Substitutions in a minibinder against a DUF2218 domain-containing protein

The target, a DUF2218 domain-containing protein from Rhodospirillales: MPTCFAAVETENASKYLMQLCKHFAHKVDVDYDSAQARVEFPPGRCMMTAEGSTLSFYCRSGEDRGIAVMQHILSDHLTRFAWREDITFDWREQFPEPVPDVVRLGFDAG

The starting design, a minibinder of 64 residues: PGIRVRVEYRAGGETRVFEITLDEWESMSSREVSELLRNKLSDFDEMMDFLRKLFRARREARAQ

Structure prediction before any mutation:
């Protein structure tokens, strides 16, 4: 199954994680706290972590276009929320190792 | 060909209609997908409604 990953450096990692999730929760299934999230987009699942100043995104989909959709959603919304920062996504195709336990369990749970 | 996915969206204060076939979706690059979403489906709720219809239609087509 296709995957992608990005880590964004920002002093507001937890704040943006929660802003994104609060916004998404109006329409899709979201489970989150200040440090981690699971978001169920139609094309696939996105896990997020906020550790210190690093906001990380882990996406999995059944198809490459689903990955493209999720990349668009995340970058579009984060750049709107972080309008005072120069946010750059460097999307990678593979998850970096080691995968955080919360992320691994979030994809294993189904 | 194929199953058509139709969605209503708002632009310039008007409600407009947009359609795409599964074949058209299958041929789109990542850049084309981003442009579609940005230009036609910039509202998150509308985007999710479209994506649900699209992926449901794809699942039904693959079952046949």
């Amino acid at each position: 199954m296709p995957t992608c990953f990005a880590a964004v450096e920002t002093e507001n990692a937890s704040k943006y994680l929660m802003q994104l999730c609060k916004h998404f929760a109006h329409k899709v299934d979201v489970d989150y706290d200040s440090a981690q999230a699971r978001v169920e987009f139609p094309p696939g699942r996105c896990m997020m972590t906020a550790e210190g100043s690093t906001l990380s995104f882990y996406c999995r989909s059944g198809e490459d276009r689903g990955i493209a959709v999720m990349q668009h959603i995340l970058s579009d919304h984060l750049t709107r929320f972080a309008w005072r920062e120069d946010i750059t996504f460097d999307w990678r195709e593979q998850f970096p190792e080691p995968v955080p336990d919360v992320v691994r369990l979030g994809f294993d749970a189904g | 060909p194929g199953i058509r996915v139709r969605v209503e969206y708002r632009a310039g204060g008007e409600t407009r209609v947009f359609e795409i076939t599964l074949d058209e979706w299958e041929s789109m690059s990542s850049r084309e997908v981003s442009e579609l979403l940005r230009n036609k489906l910039s509202d998150f709720d509308e985007m999710m409604d479209f994506l649900r219809k699209l992926f449901r239609a794809r699942r039904e087509a693959r079952a046949q």

The site is mostly helical. Target F24, V28, F41, P42, P43, V69 and I73 offer nonpolar surface, accompanied by the histidines H23, H72 and H77 and the charged K27, E63 and R65. The binder's third helix covers much of this with F44, M47, M48, L51 and F55. Its second helix adds V33 and L37, while W25 and E26 in its first helix meet target R65. From here on, residues belong to the binder unless marked as the target's. Every structure and binding outcome is a computed prediction, and nothing has been measured.

Round 1 tries K40E in the second helix. Predicted binding after this substitution is about the same. Neither lysine nor glutamate keeps a lasting contact with the target, and the starting sequence remains the working design.

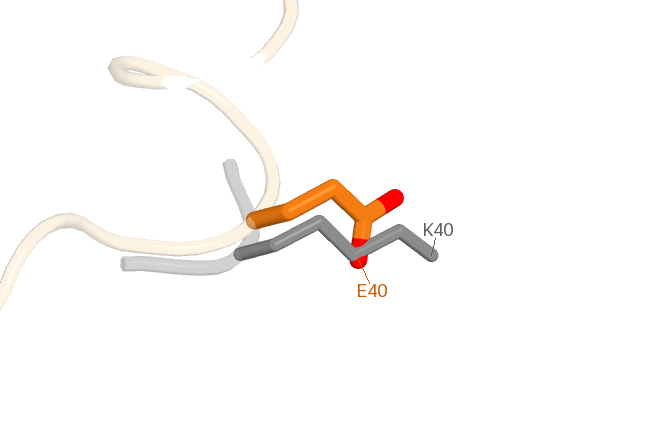
Close-up of K40E, with the old side chain gray and the new one orange; target residues, blue in the close-ups, are too distant to appear here. Throughout, dashed lines are the polar contacts of just the one model drawn; the discussion ignores those that don't recur across predictions.

Round 2 tries L41F in the loop before the third helix. Modeled engagement of the target intensifies. Neither side chain holds onto the target, but V33 now meets target V69, F55 meets target G66, and R58 rests against target E63. The larger ring may act indirectly, by adjusting how the helices sit. L41F enters the working design.

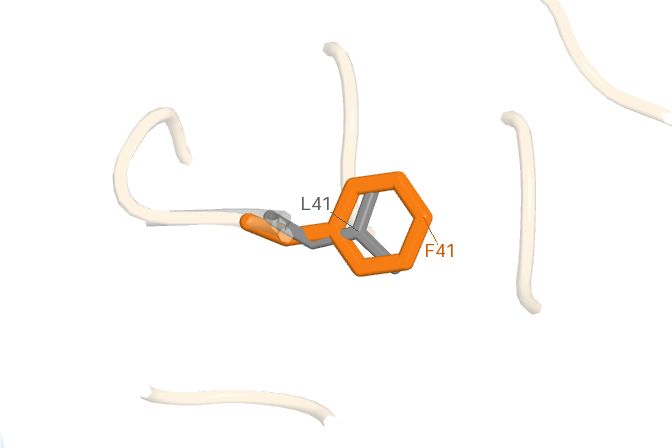
Close-up of L41F, with no target residue near enough to draw.

Round 3 tries K40E again, now beside F41. The modeled complex suggests that it tightens binding. Position 40 still has no stable partner on the target, so the contacts do not explain the gain. K40E is kept, and the comparison with round 1 suggests that a substitution's value can depend on its neighbors.

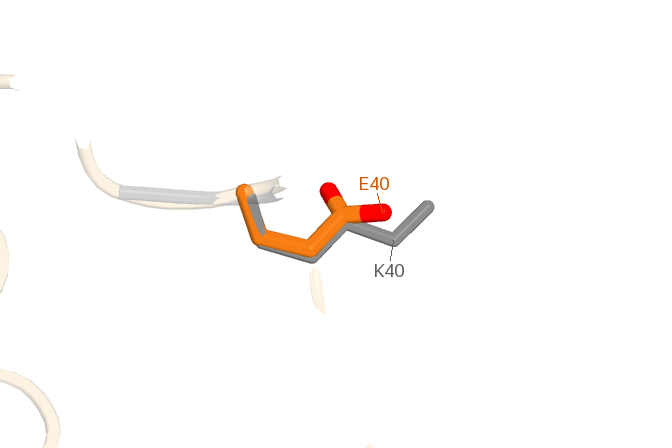
Close-up of K40E, with no target residue within drawing range.

Round 4 tries L51M in the third helix. The complex is predicted to form less readily. Methionine touches target P42 and V69 just as leucine does, but among other shifts, F55 loses target P42. Branched leucine may fill this nonpolar spot better than a more flexible chain. L51 stays.

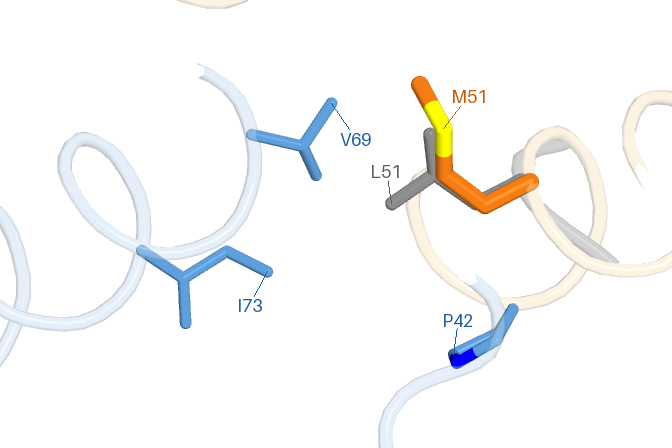
Close-up of L51M with target P42, V69 and I73.

Round 5 tries F44L, also in the third helix. Put simply, the binder is expected to stick less tightly. Leucine keeps target H23, F24 and K27 but no longer reaches target F41 or H77. Spanning this patch, which is rich in rings, probably takes a broad aromatic side chain. F44 stays.

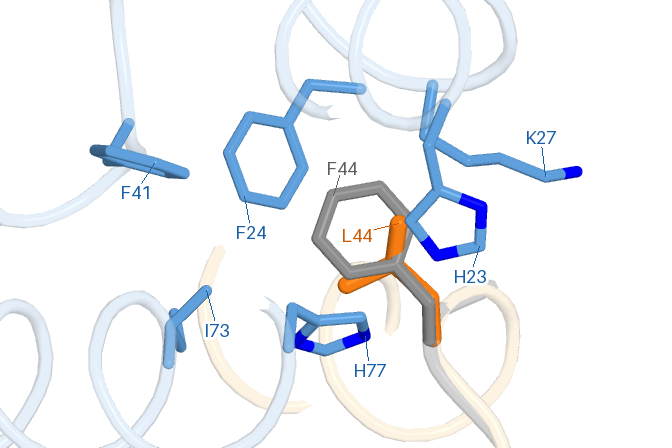
Close-up of F44L with target H23, F24, K27, F41, I73 and H77.

Round 6 tries V33F in the second helix. Computed binding is much weaker. Valine lies against target R65 and A68, whereas phenylalanine lies against target R65 and V69. In the first helix, W25 loses its hydrogen bond to target E63, and E26 its backbone hydrogen bond to target R65. New contacts appear elsewhere, but the bulky ring seems to displace more useful ones. V33 stays.

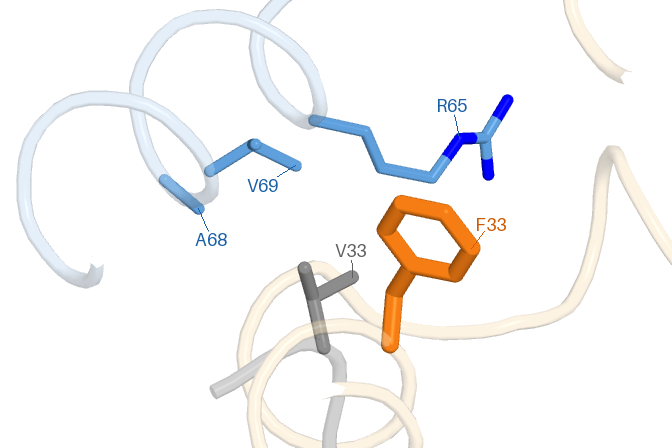
Close-up of V33F with target R65, A68 and V69.

Round 7 tries E26N in the first helix. Predicted engagement persists essentially unchanged. The backbone hydrogen bond to target R65 survives, and the negative charge appears dispensable. The working design keeps E26.

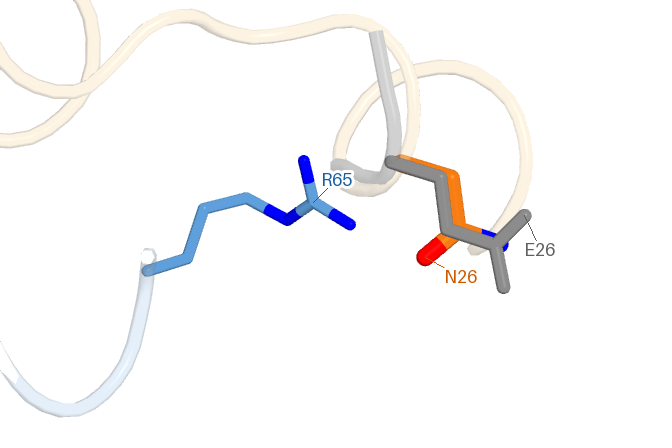
Close-up of E26N with target R65.

Round 8 tries M28Y in the loop after the first helix. The modeled complex suggests that it tightens binding greatly. Methionine only grazes target R65, while the tyrosine residue makes a backbone hydrogen bond to it. S34 also gains target H72, F55 gains target V69, and R62 forms a salt bridge with target E63, although W25 and V33 give up some contacts. The benefit may come from this wider resettling more than from any single bond. M28Y is carried forward.

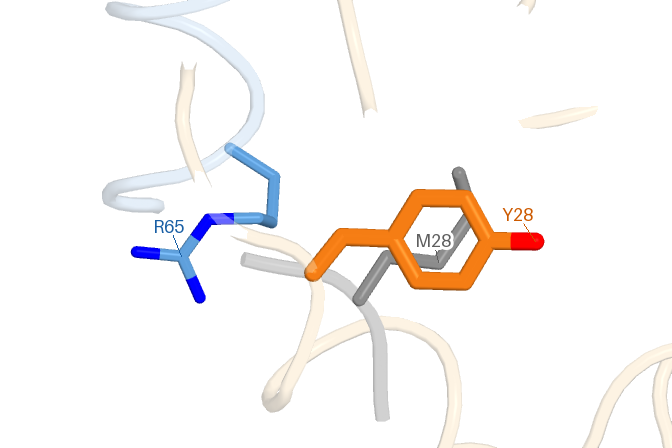
Close-up of M28Y with target R65.

Round 9 tries E26L. The complex is predicted to form far less readily. The backbone hydrogen bond to target R65 remains, but the salt bridge between R62 and target E63 disappears. Since neutral asparagine is tolerated, the likely trouble is a greasy side chain in charged surroundings. E26 stays.

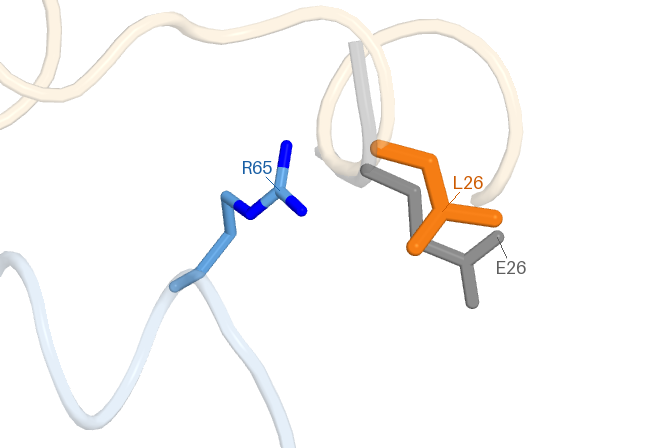
Close-up of E26L with target R65.

Round 10 tries P1S+R58L, at the chain's start and in the third helix. The pair is expected to make the binder stick more tightly. Position 1 has no lasting target contact either way. Position 58 trades a salt bridge with target E63 for a glancing touch, while Y28 and V33 settle against target R65 and Y28 loses its backbone hydrogen bond. Less positive charge near target R65 may help, but neither substitution can be credited alone. Both join the working design.

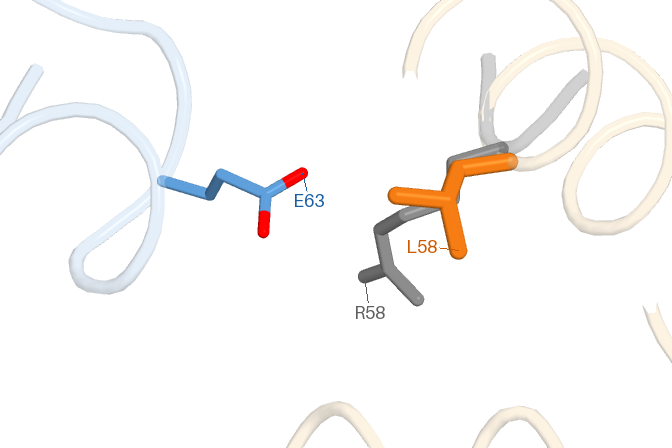
Close-up of R58L with target E63.

Round 11 tries F55Y in the third helix. Predicted binding is about the same. Tyrosine hydrogen-bonds to target E63 and the backbone of target G66, but gives up packing against target G66 and V69. The changes may cancel, particularly as polar groups must shed water before bonding to each other. F55 stays.

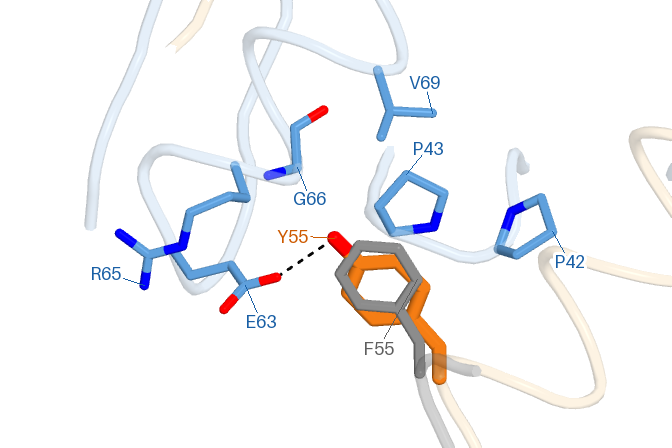
Close-up of F55Y with target residues including P43, E63, G66 and V69.

Round 12 tries M47F in the same helix. Modeled engagement wanes. Phenylalanine keeps target I73 and adds target H72, but S34 loses both its hydrogen bond and its packing with that histidine. The ring plausibly intrudes on a residue that is already well paired. M47 stays.

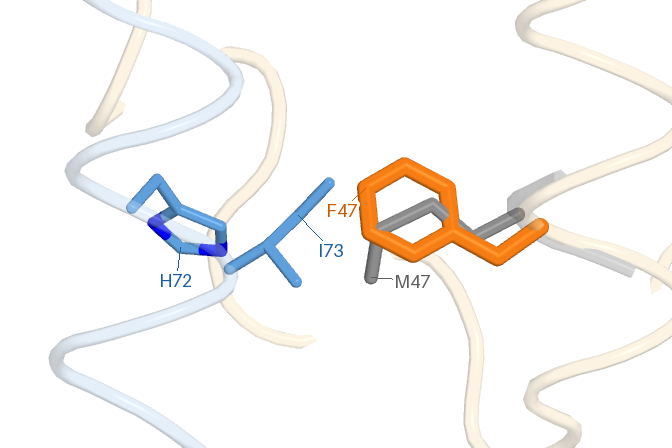
Close-up of M47F with target H72 and I73.

Round 13 tries Y28W. The modeled complex suggests no real change in binding. Tryptophan leans on target R65 as tyrosine does, so the larger ring seems to add nothing useful. Y28 stays.

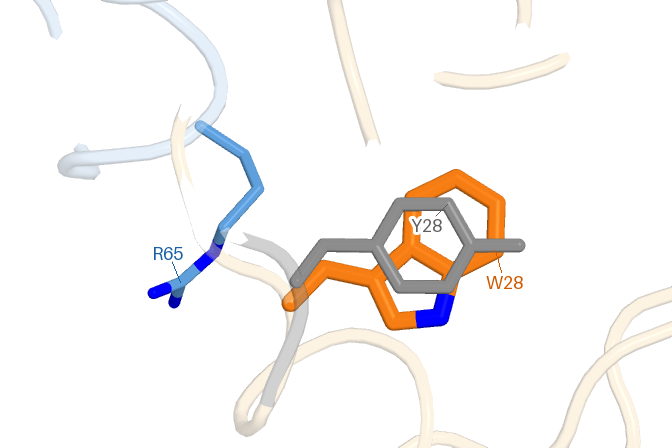
Close-up of Y28W with target R65.

Round 14 tries F44Y. The complex is predicted to form about as readily. Tyrosine retains target H23, F24, K27 and, unlike leucine, H77, which supports the case for a ring here. It adds a hydrogen bond to the backbone of target F24, perhaps offset by losses such as M48 leaving target V28. F44 stays.

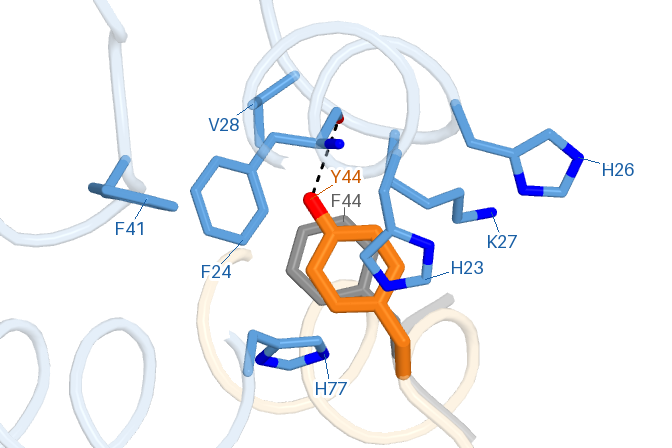
Close-up of F44Y with target residues including H23, F24, K27 and H77.

Round 15 tries Y28L. Put simply, the binder is expected to stick much as before. Leucine lies against target R65 and makes a backbone hydrogen bond to it. An aromatic ring is apparently optional here, though the contacts do not fully explain why methionine fares worse in the earlier background. Y28 stays.

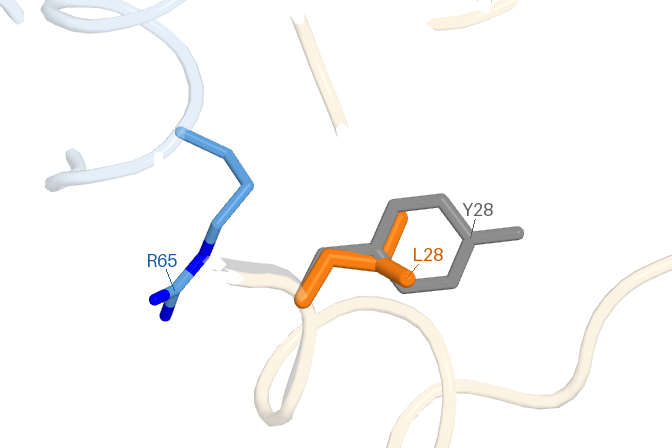
Close-up of Y28L with target R65.

Round 16 tries E26Q. Computed binding is about the same. Glutamine preserves the backbone hydrogen bond to target R65 and, like asparagine, suggests that polarity without charge is enough. E26 stays.

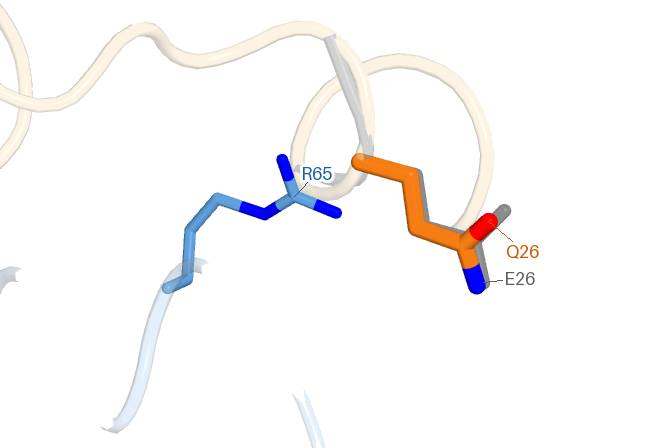
Close-up of E26Q with target R65.

Round 17 tries Y28D+L51W. Predicted engagement wanes sharply. Aspartate hardly reaches target R65, while tryptophan keeps target P42 and V69 and adds target I73. Amid other rearrangements, V33 loses target A68 and V69, and E26 its backbone hydrogen bond. Lost packing at position 28, crowding at position 51, or both could be responsible. Neither substitution is kept.

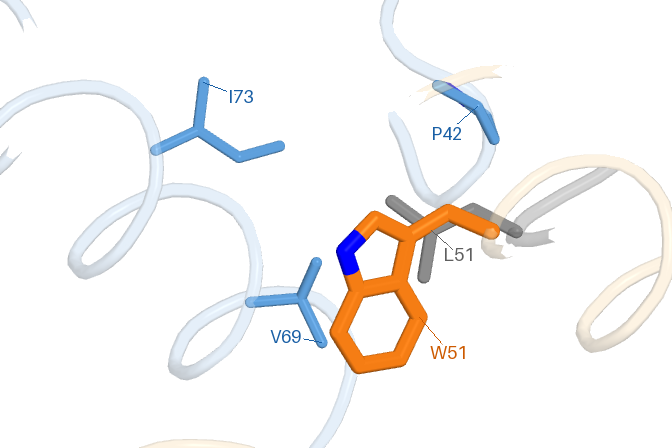
Close-up of L51W with target P42, V69 and I73.

Round 18 tries E26D. The modeled complex suggests essentially unchanged binding. Aspartate keeps the backbone hydrogen bond and adds a salt bridge to target R65, but it also sits near the negative target E63, so attraction and repulsion may balance. E26 stays.

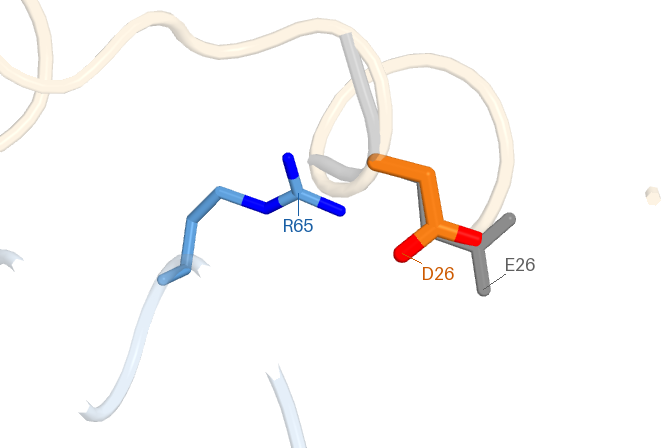
Close-up of E26D with target R65.

The best design in the series is the working design from round 10, which carries P1S+M28Y+K40E+L41F+R58L. It is predicted to bind far better than the start, and its interface is modeled with confidence.

Its sequence: SGIRVRVEYRAGGETRVFEITLDEWESYSSREVSELLRNEFSDFDEMMDFLRKLFRALREARAQ

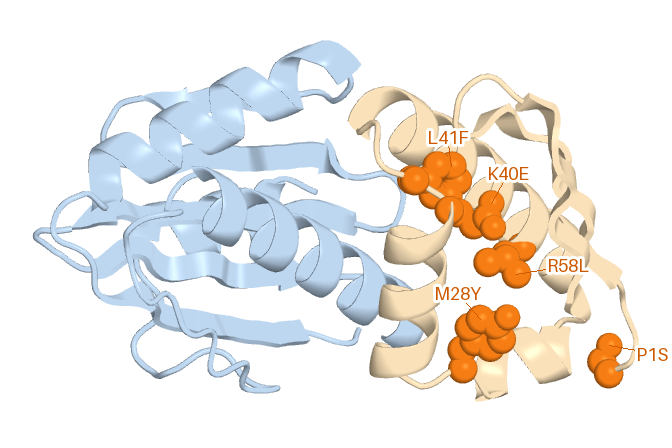
The whole final complex, with the target pale blue, the binder pale orange and the side chains that differ from the start as orange spheres.

Against this target, the predictions favor a closely fitted nonpolar face on the third helix: phenylalanine or tyrosine at positions 44 and 55, methionine over phenylalanine at 47, and leucine over methionine at 51. A small V33 in the second helix suits the space by target R65, A68 and V69. L37 and M48 extend the nonpolar surface, while W25 and R62 pair with target E63, S34 with target H72, and D49 and R52 with target K27, although none of these binder positions is varied here.

Around target R65, the predictions favor a polar residue at position 26, acidic or neutral, and tyrosine, tryptophan or leucine at 28. They also favor F41 with E40, away from direct contact, and S1 with L58 as a pair. They disfavor leucine at 26 or 44, phenylalanine at 33 or 47, and Y28D+L51W together. Extra hydrogen bonds or salt bridges at 26, 44 and 55 bring no clear predicted gain, so preserving the fit of the whole interface appears to matter more than adding a contact.